Designing a minibinder against the C-deglycosylation enzyme beta subunit

This site on the C-deglycosylation enzyme beta subunit from Pseudomonadota consists mostly of loops rich in aromatic and other nonpolar side chains, next to a short stretch of strand. A binder has to cover an uneven, oily surface without leaving nearby polar groups buried and unpaired. All structures and binding changes here come from computation, and none has been checked by experiment.

Target sequence: MFDKYLIDAATVHNTGPVDAPTGFSFQAKLGYYRGLGLSMIEELNVGIDGEVLPRAAIRFDEGPGPLTLDEMETAFDRRWAFGTPATILVDLPGGFPAGEHTLTLQQKLRVSYLPFPSFNNDEKTVKVA

Starting binder: GREREELRPLFQIWRDGLNGVISREEAERLLAKRSEEALADFREMEEDMDDPEQREAMLHFVKNIISQLQRMLAAA

Backbone model:
């Protein structure tokens, strides 16, 4: 199903110093069947084991370099293409926790022909080495 | 476009149920029935798309929208 293909679990890895990670990143795909301007991506909600991480901790990069969600609101020159992986970067002291955990992603999208936001969700069991 | 036209009846049923023009139970019944018609219309559209993965993604997106409408109606 479409929702099952948002998170690429194999790409989850810690970022920052090896012995003191400051976050993690993973690749994801857009939960829509057409390309979408970044300003139409209203939320990227990332969670671990049911705990949603702060909006301010999230950055997004479809290729040209990472933006915060606030910066995406006015990035009218950038688009996320259907089927193209993008990187989601998460500030989290200590990085992704050791052992098996559940990573969740919810995309809140503005789609022109809908009278409400589209919510598109994925959940993966992840073990970071 | 065509997506708007195919989904418009579902949105009308949803609004009518929320606004009390029809009962919630009637809105839920009509939404289920008309959702099958909308999916059939989108399947016809998918034959015009040249990417099979994109066609599958479109159908799943529409199913997700229908599910979202049903949840919002039930929660009201």
């Amino acid at each position: 199903m479409f929702d099952k293909y948002l998170i690429d679990a194999a790409t989850v890895h810690n970022t920052g110093p090896v012995d003191a990670p400051t976050g993690f990143s993973f690749q994801a795909k857009l939960g829509y069947y057409r390309g979408l301007g970044l300003s139409m991506i209203e939320e990227l909600n990332v969670g671990i084991d049911g705990e949603v991480l702060p909006r301010a901790a999230i950055r997004f990069d479809e290729g040209p370099g990472p933006l915060t969600l606030d910066e995406m609101e006015t990035a009218f020159d950038r688009r996320w293409a259907f089927g193209t992986p993008a990187t989601i970067l998460v500030d989290l002291p200590g990085g992704f926790p050791a052992g098996e955990h559940t990573l969740t992603l919810q995309q809140k999208l503005r789609v022109s022909y809908l009278p409400f936001p589209s919510f598109n969700n994925d959940e993966k069991t992840v073990k970071v080495a | 476009g065509r997506e708007r036209e195919e989904l418009r009846p579902l949105f009308q049923i949803w609004r009518d149920g929320l606004n009390g023009v029809i009962s919630r139970e009637e809105a839920e019944r009509l939404l289920a029935k008309r959702s099958e018609e909308a999916l059939a219309d989108f399947r016809e559209m998918e034959e015009d798309m040249d990417d099979p993965e994109q066609r599958e993604a479109m159908l799943h997106f529409v199913k997700n929208i229908i599910s979202q409408l049903q949840r919002m109606l039930a929660a009201a």

Each round modifies the parent sequence, meaning the best design so far. Replacements are always in the binder and carry forward only where stated.

Round 1 tests M58->G in helix 3, where methionine lies against target Y33. Predicted binding is reduced. Glycine hardly reaches the tyrosine, and although binder F42 now touches it, that probably cannot offset the lost packing and a more flexible helix.

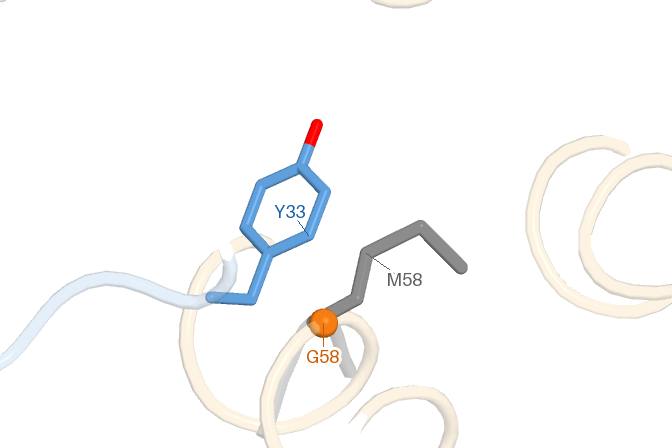
M58->G beside target Y33, with the old side chain in gray, the new residue in orange and the target in blue. In every panel, a dashed line is a polar contact in that particular model; the discussion ignores those that don't recur across predictions.

Round 2 combines A57->L + Q68->R in helix 3. A57 touches target Y33 and F82, while Q68 touches target F116 and hydrogen bonds to the backbone of P117 and F119. The predicted effect is strongly negative. The binder shifts, leucine trades target Y33 for Y5, and arginine makes neither backbone bond. Crowding, lost bonds or both could be responsible.

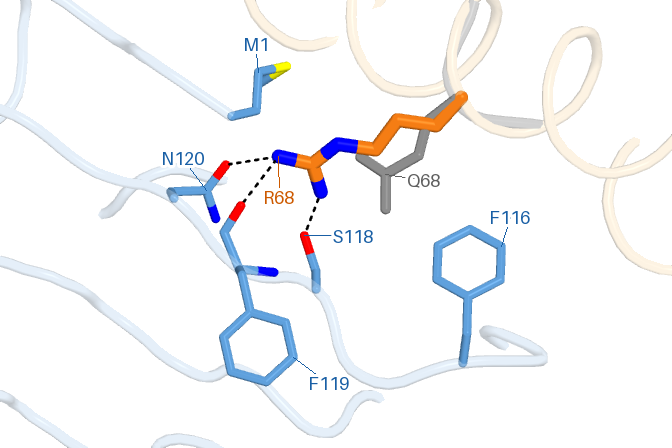
Q68->R with target M1, F116, S118, F119 and N120, the old binder overlaid on the new pose.

Round 3 makes L69->M at a helix 3 contact with target F116. This is predicted to boost binding, and M69 joins the parent sequence. Methionine keeps the contact, while binder H60 gains target D3 and binder Q68 packs against target F119. The unbranched chain may let the helix settle more closely.

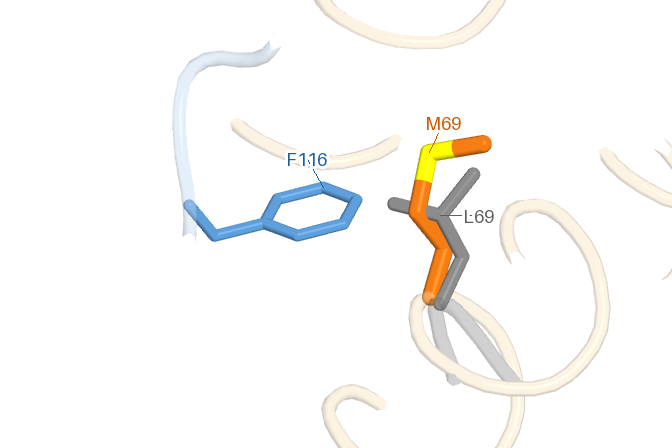
L69->M beside target F116.

Round 4 tries F11->L + W14->M in helix 1. Both rings cover target P115 and F116, and F11 also meets target L114. The pair is expected to reduce affinity sharply. Leucine retains its predecessor's partners, but methionine misses target P115. Less aromatic coverage is a plausible cause, though the two effects are not separated.

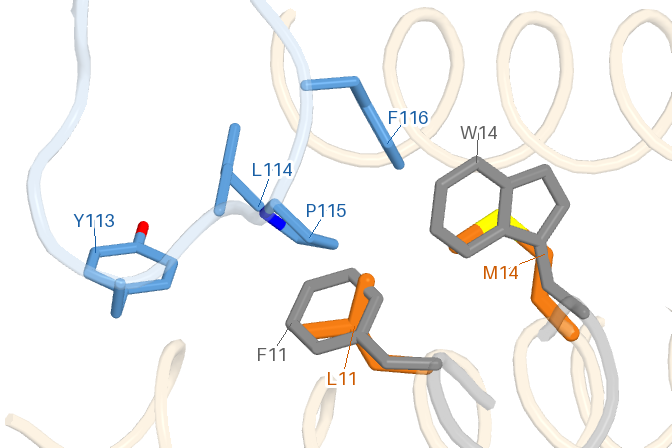
F11->L + W14->M with target Y113, L114, P115 and F116.

Round 5 changes only the tryptophan over target P115 and F116, with W14->Y. Predicted binding is greatly reduced. Tyrosine reaches only F116, and binder L7 and F11 lose target Y113 and F116, respectively. Aromatic character alone seems insufficient, with the larger indole needed to span both target residues.

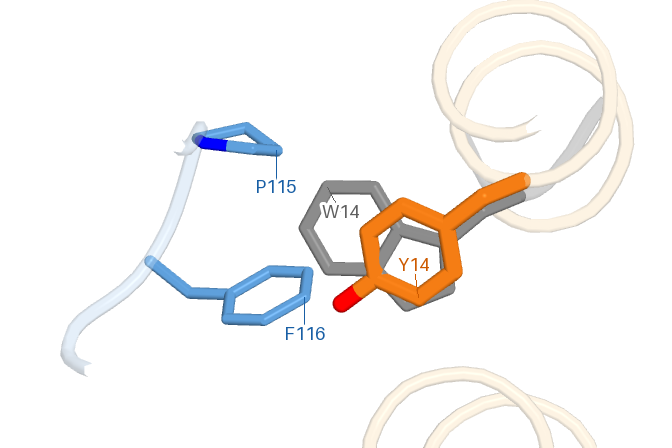
W14->Y with target P115 and F116.

Round 6 introduces D51->Y at a loop position that grazes target F82. Predicted binding is essentially unchanged. Tyrosine finds no lasting partner, which suggests that this position lies outside the working interface.

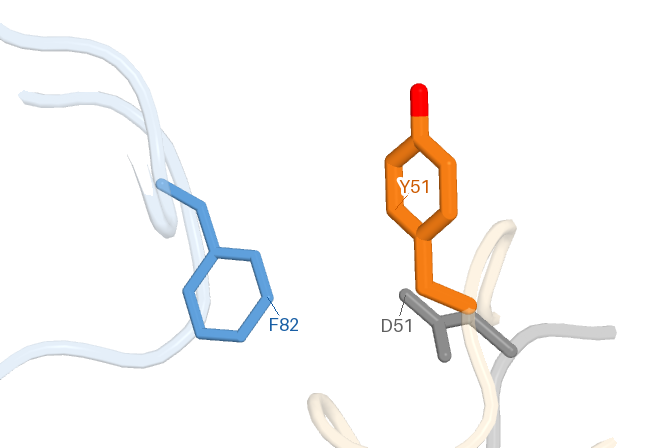
D51->Y near target F82.

Round 7 pairs E3->D + L7->S in helix 1. Both original residues touch target Y113, and E3 also hydrogen bonds to target Y33 and forms a salt bridge with target R34. The result is a large negative predicted effect. Neither new residue holds a contact, and binder R4 also leaves the target's Y113. Aspartate is probably too short despite its matching charge, and serine too small and polar, but their shares of the loss are unknown.

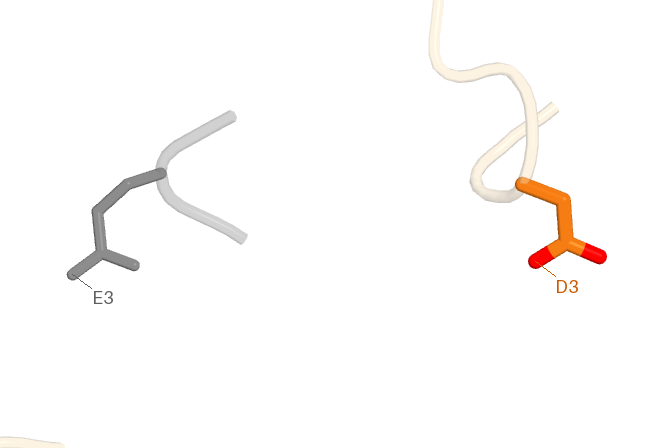
E3->D, the old binder overlaid on the new pose, with no target residue near enough to draw.

Round 8 applies R4->P to a helix 1 residue resting on target Y113. The predicted effect is roughly neutral. Proline still meets that ring, but binder L7 loses it and binder E3 loses its polar bonds. Helices often accept proline near their start, although the contacts do not explain why these losses cost so little.

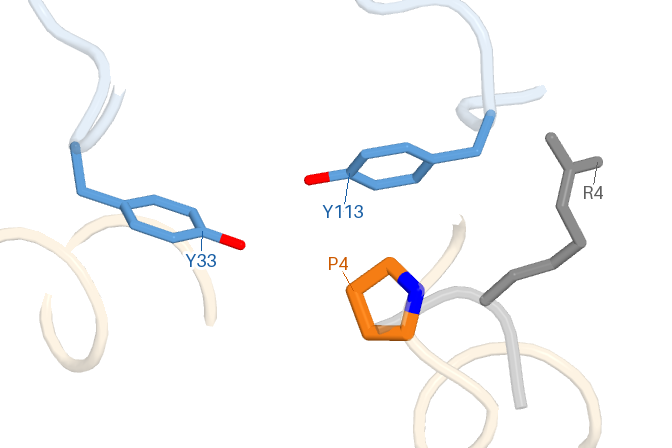
R4->P with target Y33 and Y113, the old binder overlaid on the new pose.

Round 9 tests R4->L + M69->Q, whose original side chains touch target Y113 and F116, respectively. Together they are predicted to diminish binding severely. The binder cannot be placed reliably, so its contacts are unknown. A polar amide may be a poor neighbor for the phenyl ring, but this pair alone cannot show that.

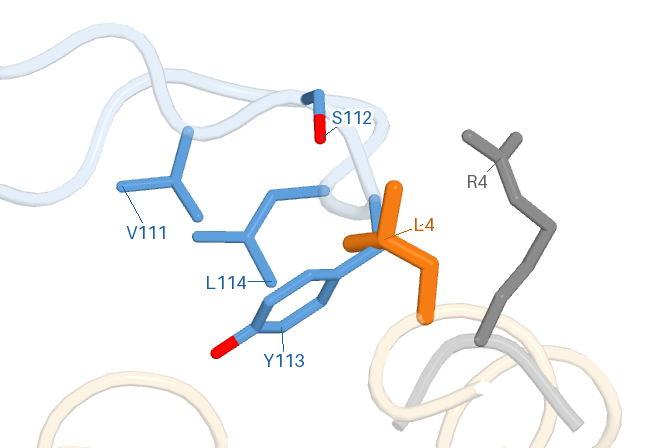
R4->L with target V111, S112, Y113 and L114, the variant overlaid on the earlier design's pose.

Round 10 brings D51->W + A57->E. D51 skims target F82, while A57 nestles among target F2, Y33 and F82. These replacements are expected to reduce affinity. Tryptophan makes no stable contact, and glutamate loses target F2. Since position 51 tolerates tyrosine, placing a charge among aromatic rings at 57 is the likelier problem.

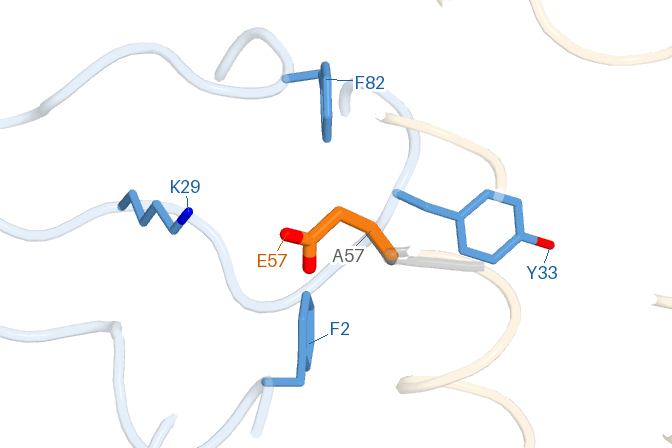
A57->E with target F2, K29, Y33 and F82.

Round 11 makes H60->L + Q68->V in helix 3. H60 touches target F2 and hydrogen bonds to target D3, while Q68 bonds to the target backbone at P117 and F119. The predicted effect is negative. Leucine only brushes target M1, valine keeps just target F116, and binder N64 loses its own bond to the target's F119 backbone. Nonpolar side chains cannot supply these hydrogen bonds, which probably accounts for the decline.

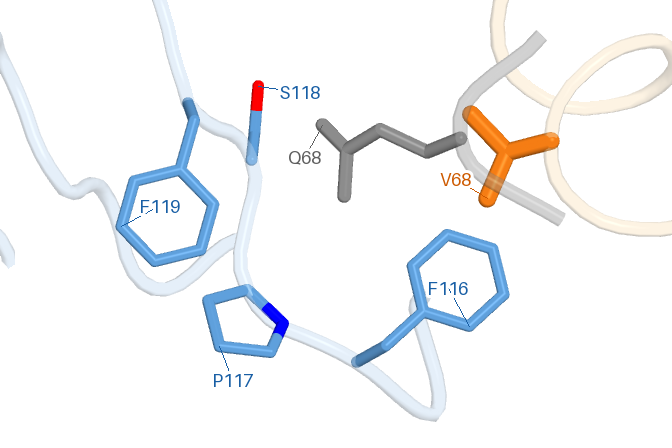
Q68->V with target F116, P117, S118 and F119.

Round 12 combines R4->L + E37->K. R4 lies against target Y113, whereas E37 in helix 2 has no regular target partner. Predicted binding is improved, and both replacements enter the parent sequence. Leucine keeps the tyrosine contact and lysine makes none, so the contacts leave the gain unexplained. The result does point toward M69->Q as the liability in round 9.

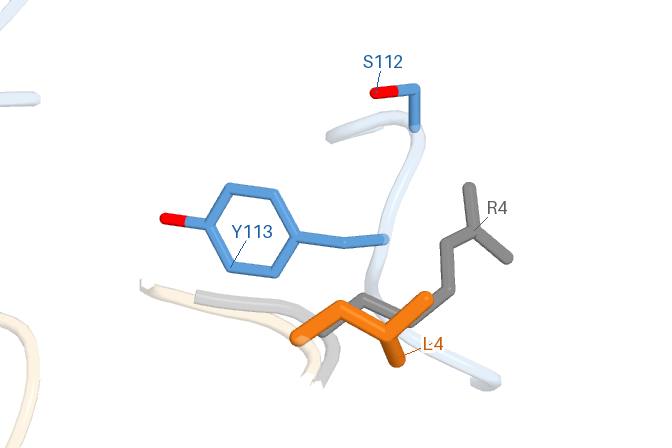
R4->L with target S112 and Y113.

Round 13 tries L18->M at a helix 1 position without a persistent target contact. Affinity is expected to stay about the same. Methionine also remains clear of the target, so this conservative exchange presumably disturbs little.

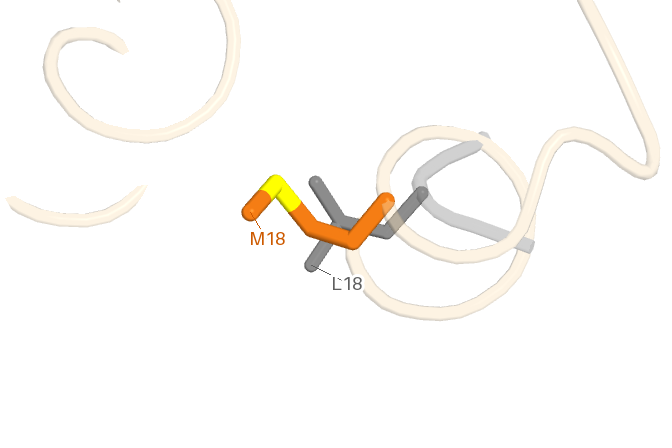
L18->M, with no target residue near enough to draw.

Round 14 introduces G1->S + R24->A, at the amino terminus and in helix 2, where neither residue engages the target. Predicted binding is about unchanged. Serine merely grazes target Y113 and alanine has no steady partner, consistent with both positions being peripheral.

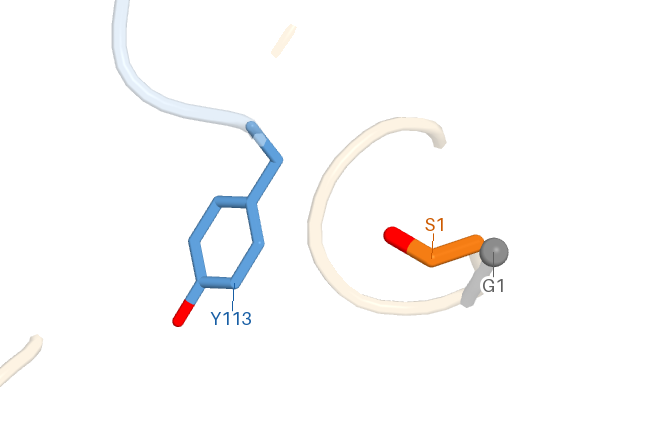
G1->S near target Y113.

Round 15 pairs E6->A + L7->F in helix 1. E6 has no lasting target contact, while L7 touches target Y113. The combination is expected to enhance affinity and becomes the parent sequence. Phenylalanine meets the same tyrosine, and alanine stays off the target. A broader ring may pack better and alanine may stabilize the helix, but neither is tested alone.

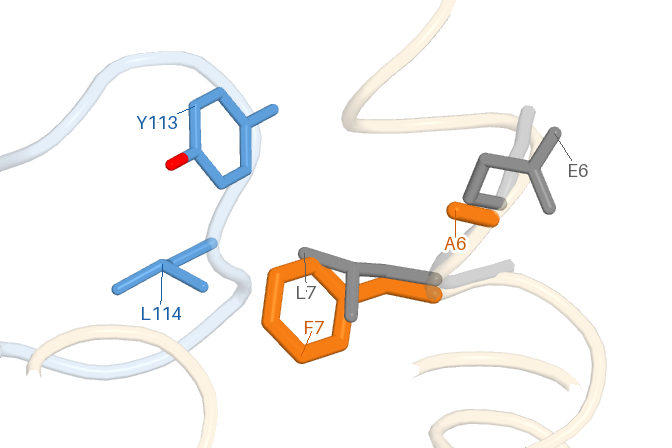
E6->A + L7->F with target Y113 and L114.

Round 16 tests L4->R, where leucine now makes only glancing contact with target Y113. The predicted effect is about neutral, so L4 stays. Arginine packs against the tyrosine and hydrogen bonds to the backbone of target S112. The cost of ordering and desolvating this long side chain may cancel the benefit.

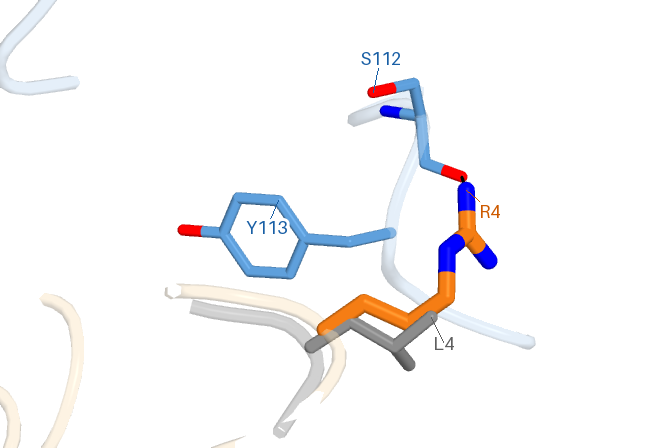
L4->R with target S112 and Y113.

The best design overall comes from round 15 and carries R4->L + E6->A + L7->F + E37->K + L69->M. Its predicted binding is greatly improved over the start, and its interface is modelled with confidence.

Final binder: GRELEAFRPLFQIWRDGLNGVISREEAERLLAKRSEKALADFREMEEDMDDPEQREAMLHFVKNIISQMQRMLAAA

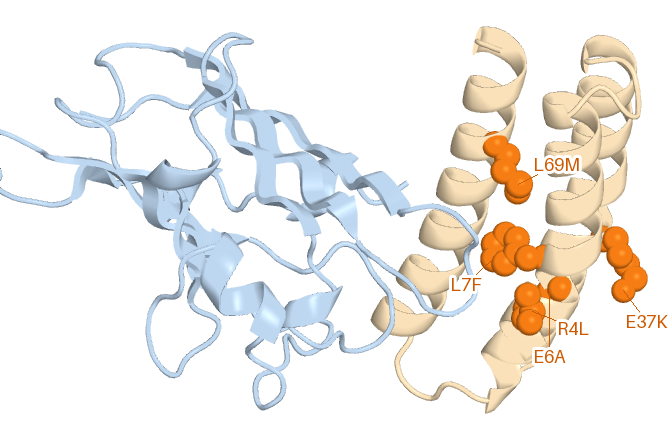
The final complex, with the target in pale blue, the binder in pale orange and side chains that differ from the start as orange spheres.

The predictions favor a binder whose helices 1 and 3 enclose the target loop from Y113 to F116 in large nonpolar side chains. Binder F7 meets target Y113, binder F11 and W14 cover target P115 and F116, and binder I65, M69 and M72 also gather around that phenylalanine. Binder F61 links this loop to target Y32 and Y33, with binder M58 and a small A57 adding to the packing on the latter.

Around this core, the predictions favor polar groups that reach their partners: binder E3 for target Y33 and R34, binder Q54, N64 and Q68 for the target backbone, and binder H60 beside the target's amino terminus. Binder positions 1, 4, 18, 24 and 51 appear tolerant. The clearest things to avoid are a smaller residue at 14 and glycine at 58. Paired replacements also argue against bulk or charge at 57, shorter side chains at 3 and 7, a polar residue at 69, and giving up the backbone hydrogen bonds made by Q68.